# Mutation review of an antibody Fv against a bacterial plasmid maintenance system killer protein

Target, plasmid maintenance system killer protein: MIGGFRHKGLDEIHRTGKSRRIGAGHIRKCVRILQLLEAAEQPDDMNIAGFRLHGLQGNPKRWSVRVTGNYRITFGWLGENAWDVDLEDYH

Starting Fv, numbered sequentially along each chain: VH: EVQLVQSGAEVKKPGSSVKVSCKASGYNFTRGFMHWVRQAPGQGLEWIGEIIVRIDTPNYNQKFKDRATLTVDKSTSTAYMELSSLRSEDTAVYYCARLLRGRKARWGLDIWGQGTLVTVSS VL: DIQMTQSPSSVSASVGDRVTITCKASQGVDDSLAWYQQKPGKSPKLLIYAANKLASGVPSRFSDSGSGTDFTLTISSLQPEDFATYFCQQLFLLPFTFGGGTKVEIK

This is the structural model for those sequences.
Amino acid sequence: MIGGFRHKGLDEIHRTGKSRRIGAGHIRKCVRILQLLEAAEQPDDMNIAGFRLHGLQGNPKRWSVRVTGNYRITFGWLGENAWDVDLEDYH
Amino acid sequence: EVQLVQSGAEVKKPGSSVKVSCKASGYNFTRGFMHWVRQAPGQGLEWIGEIIVRIDTPNYNQKFKDRATLTVDKSTSTAYMELSSLRSEDTAVYYCARLLRGRKARWGLDIWGQGTLVTVSS
Amino acid sequence: DIQMTQSPSSVSASVGDRVTITCKASQGVDDSLAWYQQKPGKSPKLLIYAANKLASGVPSRFSDSGSGTDFTLTISSLQPEDFATYFCQQLFLLPFTFGGGTKVEIK
């Protein structure tokens, strides 16, 4: 389940399916990733072909999945919920 | 044993609706996604849509969005596909197929129902 | 929508031959590709997922190579039971489209 967003555009996509804060070429993949994250019970549920799930260094622990291009969705995890869900550009 | 068992063949008139059932057994139904795929006689496979069972959320191929309805009954581990406003070109075998998530998941449709022939004729 | 172009549409080969089937996506799908085998009157059966992973019980003569847009299913030594139609499917972006299929016939 998604507990909260760091990125306002992802929050808008999750609520409405649309956001002006996210490039049009990324919207469909973000929608899909957020649906799967909402359905997830643990971080490893995001271990999906093409998503390139991996853990990030740091405290607290975070995970990353690939959107398209250099963009990633990152999130923390507590209990059964994803927290601080963010959209990052990895250049 | 993981199984998907579909309802029997149907003959329908143009303009009517059909509802195909798909009963799942042998796995945790809420861990899966149920996909629906059809195959017209002598033709290839066409993806209709999916339903994310845990969150009760359907996603449709835009071609079918106005006519297809995907639902689940978690208490009976059964998925349903309803197609309305039937036409002769909707004559096809309709399959349900499972996608399972997680580390042990095969990211592909790994278990298929036996198929349901829907014939639309006057 | 991502278009999946499969070739050839059919192939006729002898037992023991190496058979290759190609699947081309209209845009990148990373490794989110599956292959299915369908025999006449039967449901499709998953052969390969995540572009290169064999499904349970699938013989090792089946393999896939490629990533991104170009994928190849290979049957290294064709057997009589491999007579079937083969489909690729991308699972990268909705809708999850299939290739048009390749019918493999045994001479």

All structures, and every verdict on whether a mutation helped, hurt or left binding unchanged, were computed rather than measured.

## VH Ile55Phe

With VH Ile55Phe, computed binding went down from that of the starting design, which remained the reference. Both side chains at this CDR-H2 position lay against target Glu38 and Ala39. Some VH contacts formed elsewhere, but VL Asp31 and Ser32 lost their hydrogen bonds to the target backbone at Gly50 and Ala49. The rigid ring may have shifted the Fv at the expense of CDR-L1.

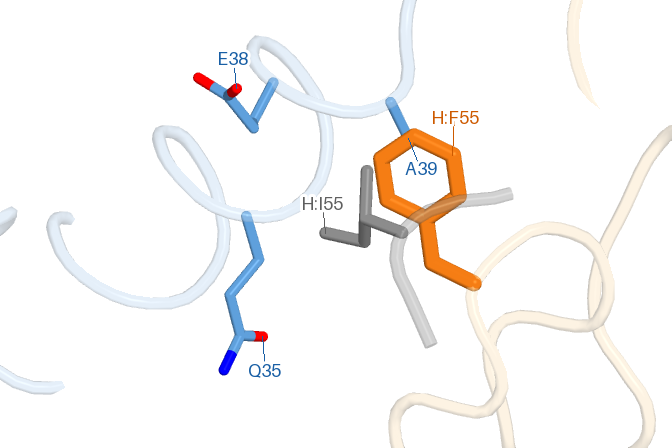
VH Ile55Phe beside target Gln35, Glu38 and Ala39, with the old side chain gray, the new one orange and target residues blue. In every panel, a dashed line is a polar contact in that particular model; the description keeps to bonds found in a majority of the models.

## VH Pro58Ile

VH Pro58Ile scored above the starting design and became the reference. Neither residue made steady contact with the target, and nearby VH Ile52 lost its packing against target Gln35. The contacts did not explain the predicted gain, although removing proline's backbone constraint may have let CDR-H2 settle differently.

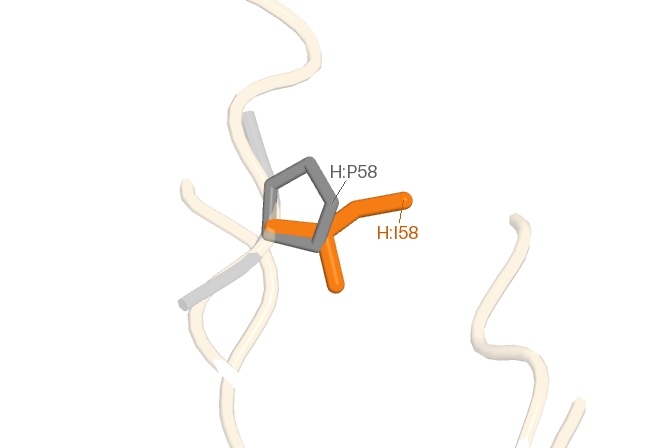
VH Pro58Ile, with no target residue near enough to draw.

## VH Gly102Asn

VH Gly102Asn was predicted to be tolerated, without advantage, and the reference was kept. In CDR-H3, glycine had no consistent partner, and asparagine only grazed target Asn47. VH Arg101 stopped packing against target Ala39, at no evident net cost.

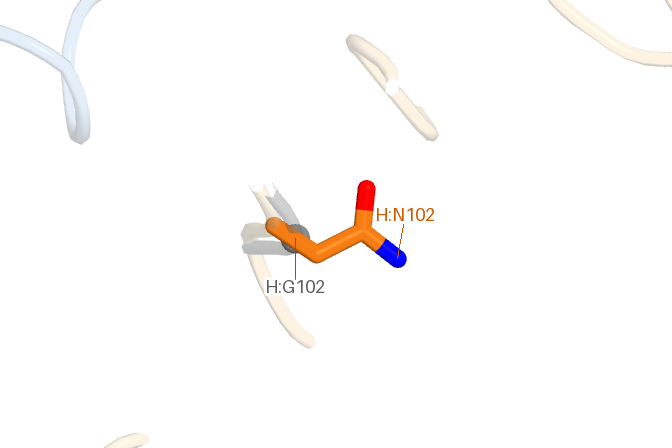
VH Gly102Asn, with no target residue within drawing range.

## VH Ala105Ser

Computed binding held about level with VH Ala105Ser, which was not carried forward. Both small CDR-H3 side chains rested against target Asn47, and the added hydroxyl found no hydrogen-bond partner on the target.

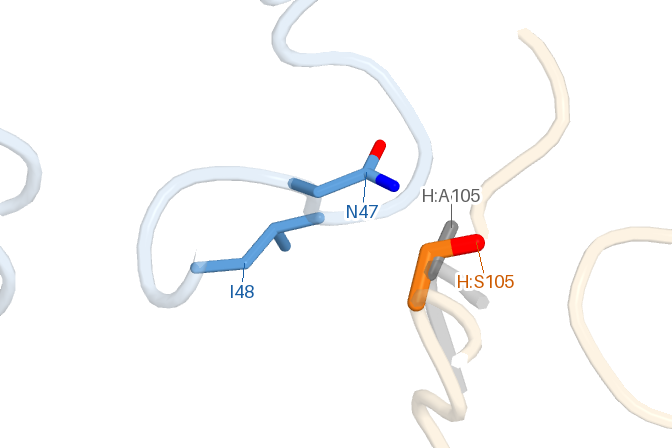
VH Ala105Ser with target Asn47 and Ile48.

## VH Arg54Met

VH Arg54Met brought a large predicted loss and was dropped. Methionine preserved this CDR-H2 position's packing against target Ala39 and Glu41, and VH Arg103 gained a salt bridge to target Asp44. The likely cost was removing a positive charge beside target Glu41. Arginine had formed a salt bridge there in the starting design, though not a steady one in this reference.

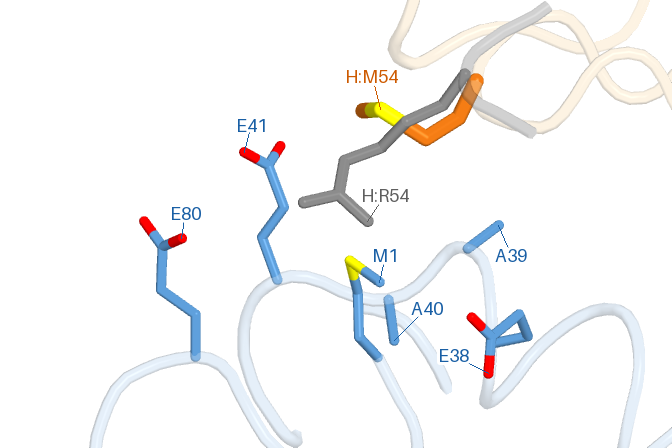
VH Arg54Met among target residues including Glu38, Ala39, Glu41 and Glu80.

## VH Gly102Tyr

The VH Gly102Tyr candidate scored below the reference and was set aside. Where glycine had made no lasting contact, tyrosine merely brushed target Asp45, while VL Ser32 gained a hydrogen bond to the backbone of target Gly50. These contacts left the result unexplained. Since asparagine had been tolerated, the ring's bulk was a likelier cause than a strict need for glycine.

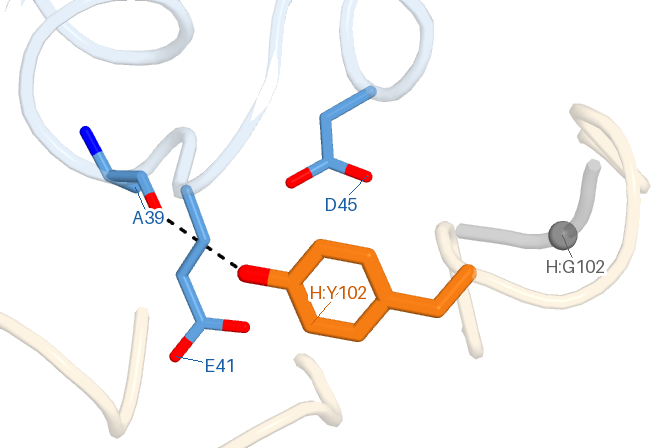
VH Gly102Tyr near target Ala39, Glu41 and Asp45.

## VH Arg54Tyr

The predicted effect of VH Arg54Tyr was strongly negative, so arginine stayed. Tyrosine also lay against target Ala39 and Glu41, and even hydrogen-bonded to the latter. A neutral hydrogen-bond donor apparently could not replace a positive charge at this acidic patch.

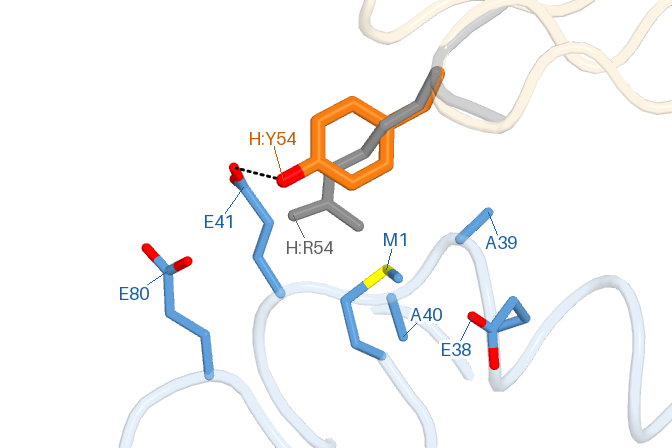
VH Arg54Tyr with target neighbors including Glu38, Ala39, Glu41 and Glu80.

## VH Leu109Met

Computed binding went up with VH Leu109Met, which joined VH Pro58Ile in the reference. Neither side chain engaged the target steadily, but the surrounding CDR-H3 contacts changed. VH Ala105 gained a backbone-to-backbone hydrogen bond with target Ala49, while VH Arg101 and Trp107 lost packing against target Ala39 and Ala49, respectively. VL Leu93 also gained contact with target Arg28. The benefit was probably indirect, through the seating of the loops.

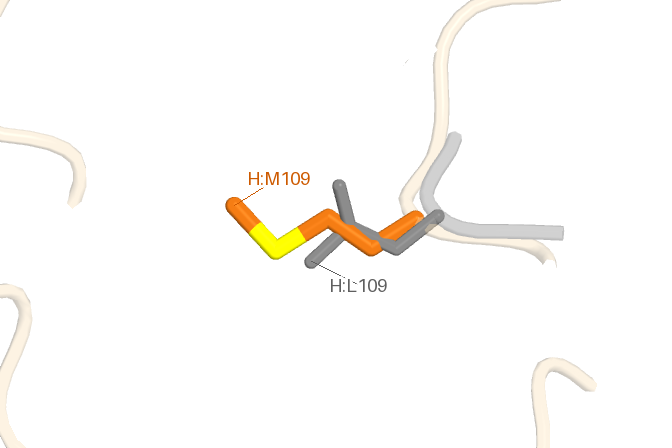
VH Leu109Met, with no target residue close enough to show.

## VH Ile52Val

VH Ile52Val was predicted to be severely damaging and was not retained. This CDR-H2 isoleucine had only lightly contacted target Arg32, Gln35 and Ala39, and valine no longer reached Gln35. In CDR-H3, VH Arg101 and Ala105 lost hydrogen bonds to the target backbone at Asp45 and Ala49. The effect of removing one carbon suggested that isoleucine helped position other parts of the interface.

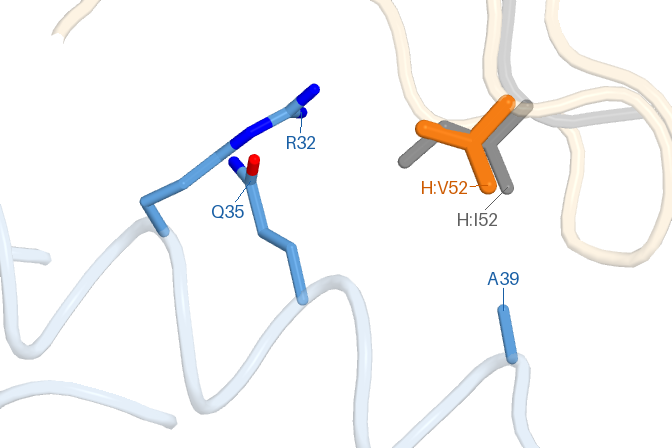
VH Ile52Val facing target Arg32, Gln35 and Ala39.

## VH Arg54Leu

VH Arg54Leu scored far below the reference and was discarded. Leucine kept the packing against target Ala39 and Glu41 but lost the salt bridge that arginine made to Glu41 in this reference. Three neutral replacements had now preserved packing and fared poorly, pointing to charge as the missing feature.

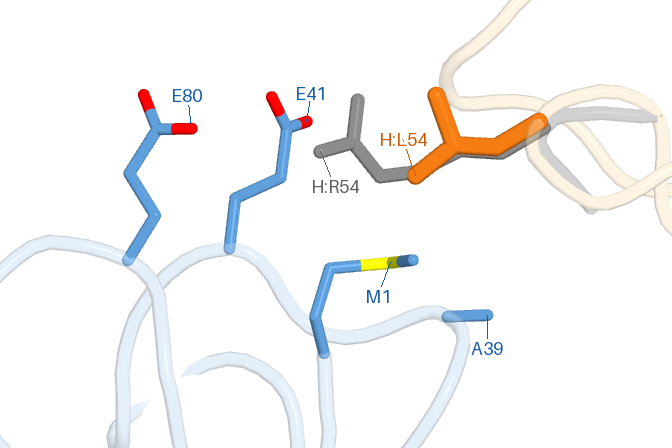
VH Arg54Leu beside target Met1, Ala39, Glu41 and Glu80.

## VH Ala105His

VH Ala105His left computed binding about unchanged, and the reference stood. Alanine's backbone hydrogen bond to target Ala49 disappeared, and histidine found no steady partner. VH Trp107 also lost contact with target Leu36. Possibly in compensation, VH Gly102 formed a backbone hydrogen bond with target Asn47, and VH Arg101 settled against target Leu36 and Ala40.

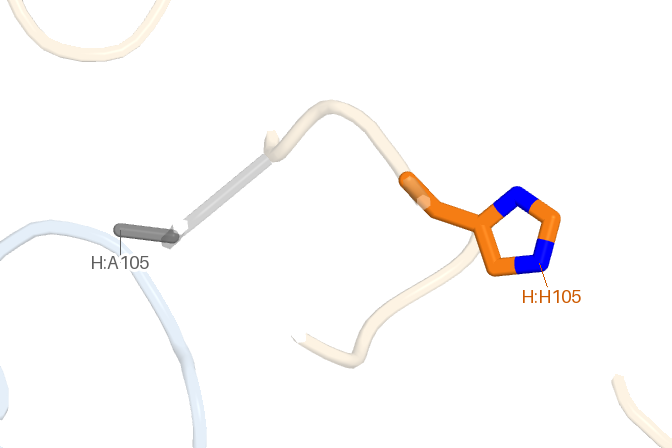
VH Ala105His, with the old binder overlaid on the new pose and no target residue near enough to draw.

## VH Ile55Lys

The predicted effect of VH Ile55Lys was roughly neutral, so isoleucine was kept. Lysine retained the contacts with target Glu38 and Ala39, reached target Met1 and formed a salt bridge with Glu38. The cost of desolvating and ordering a flexible, charged side chain may have offset that attraction.

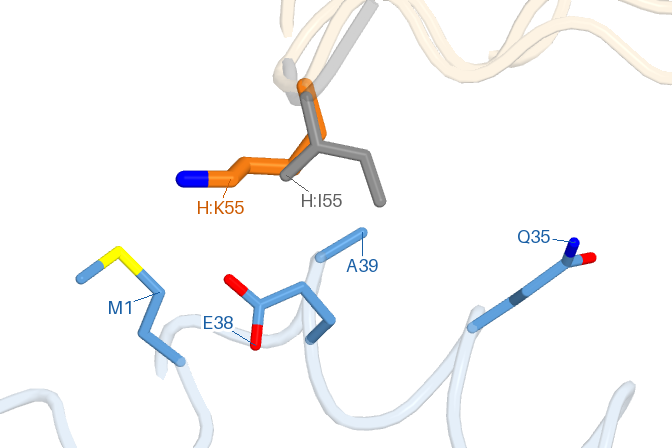
VH Ile55Lys with target Met1, Gln35, Glu38 and Ala39.

## VH Ile55Arg

VH Ile55Arg scored about level with the reference and was not adopted. Like lysine, arginine added contact with target Met1 and a salt bridge to target Glu38 to the existing packing. The position seemed to accommodate flexible chains better than an aromatic ring, without rewarding charge.

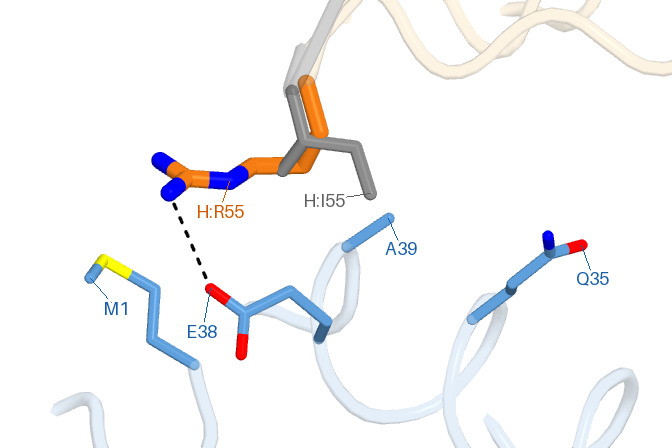
VH Ile55Arg beside target Met1, Gln35, Glu38 and Ala39.

## VL Leu93Ile

VL Leu93Ile produced no clear predicted gain or loss, leaving the reference in place. In CDR-L3, leucine had rested against target Arg28 and Lys29, whereas isoleucine only skimmed Arg28. New contacts elsewhere may have balanced this, including a salt bridge from VL Asp30 to target Arg52 and packing of VL Ser32 against target Ala49.

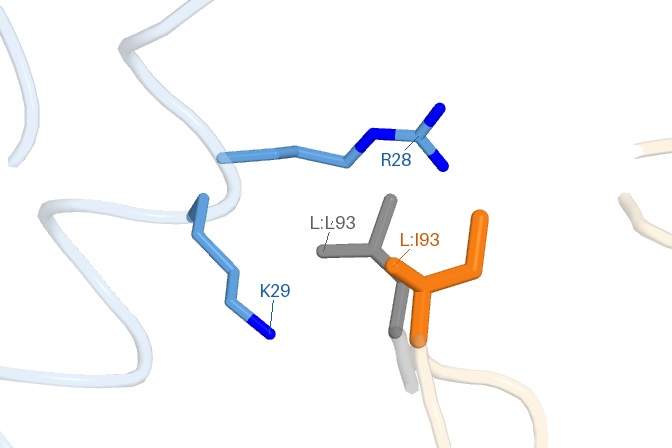
VL Leu93Ile near target Arg28 and Lys29.

## VL Phe92Leu

VL Phe92Leu was predicted to be advantageous and entered the reference. This CDR-L3 phenylalanine had lain against target Lys29 and hydrogen-bonded to it through its own backbone; leucine contacted target Gly50 instead. VL Asp30 gained a salt bridge to target Arg52, and VL Ser32 packed against target Ala49, while VH Ala105 lost its backbone hydrogen bond. Those three changes had also accompanied VL Leu93Ile without net benefit, so leucine's local fit was the more plausible explanation.

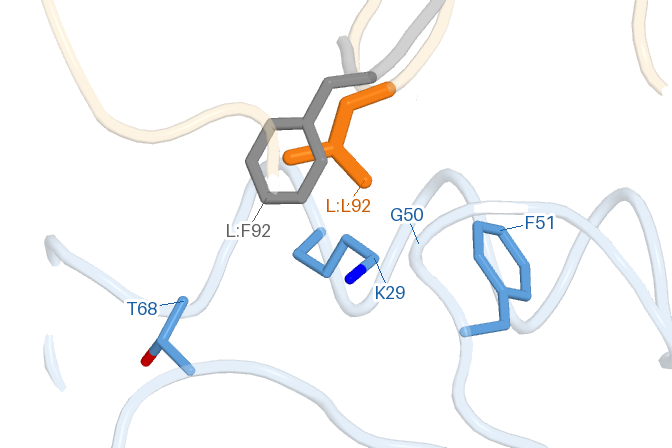
VL Phe92Leu with target Lys29, Gly50, Phe51 and Thr68.

## VH Pro58Ile/Leu109Met with VL Phe92Leu

The best design combined these three mutations, and its computed binding was far above that of the starting Fv, with a confidently predicted interface.

Final Fv: VH: EVQLVQSGAEVKKPGSSVKVSCKASGYNFTRGFMHWVRQAPGQGLEWIGEIIVRIDTINYNQKFKDRATLTVDKSTSTAYMELSSLRSEDTAVYYCARLLRGRKARWGMDIWGQGTLVTVSS VL: DIQMTQSPSSVSASVGDRVTITCKASQGVDDSLAWYQQKPGKSPKLLIYAANKLASGVPSRFSDSGSGTDFTLTISSLQPEDFATYFCQQLLLLPFTFGGGTKVEIK

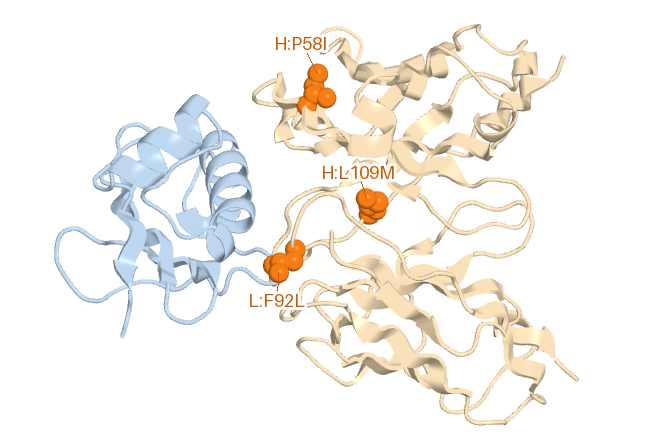
The whole final complex, with the target pale blue, the Fv pale orange and side chains that differ from the start as orange spheres.

The predictions favored matching the target's charged patches around a hydrophobic contact. In the final model, VH Arg31 paired with target Glu41 and Asp45, and VH Arg54 with Glu41. Acidic side chains met the basic patches: VH Glu50 at target Arg32, and VL Asp30 at target Arg52 and Arg66. Aromatic VH Phe33 and Trp107 covered target Leu36, with the tryptophan also reaching Ile48, while VH Arg101, VL Asp31 and VL Ser32 hydrogen-bonded to the target backbone. Of these Fv positions, only VH 54 was tested by mutation.

Among the variants tried, the predictions favored arginine at VH 54, isoleucine at VH 52 and leucine at VL 92, supported by VH Ile58 and Met109 away from direct contact. They tolerated the substitutions at VH 105 and VL 93, and positive charge at VH 55. They disfavored neutral residues at VH 54, a shorter side chain at VH 52, and aromatic rings at VH 55 or 102.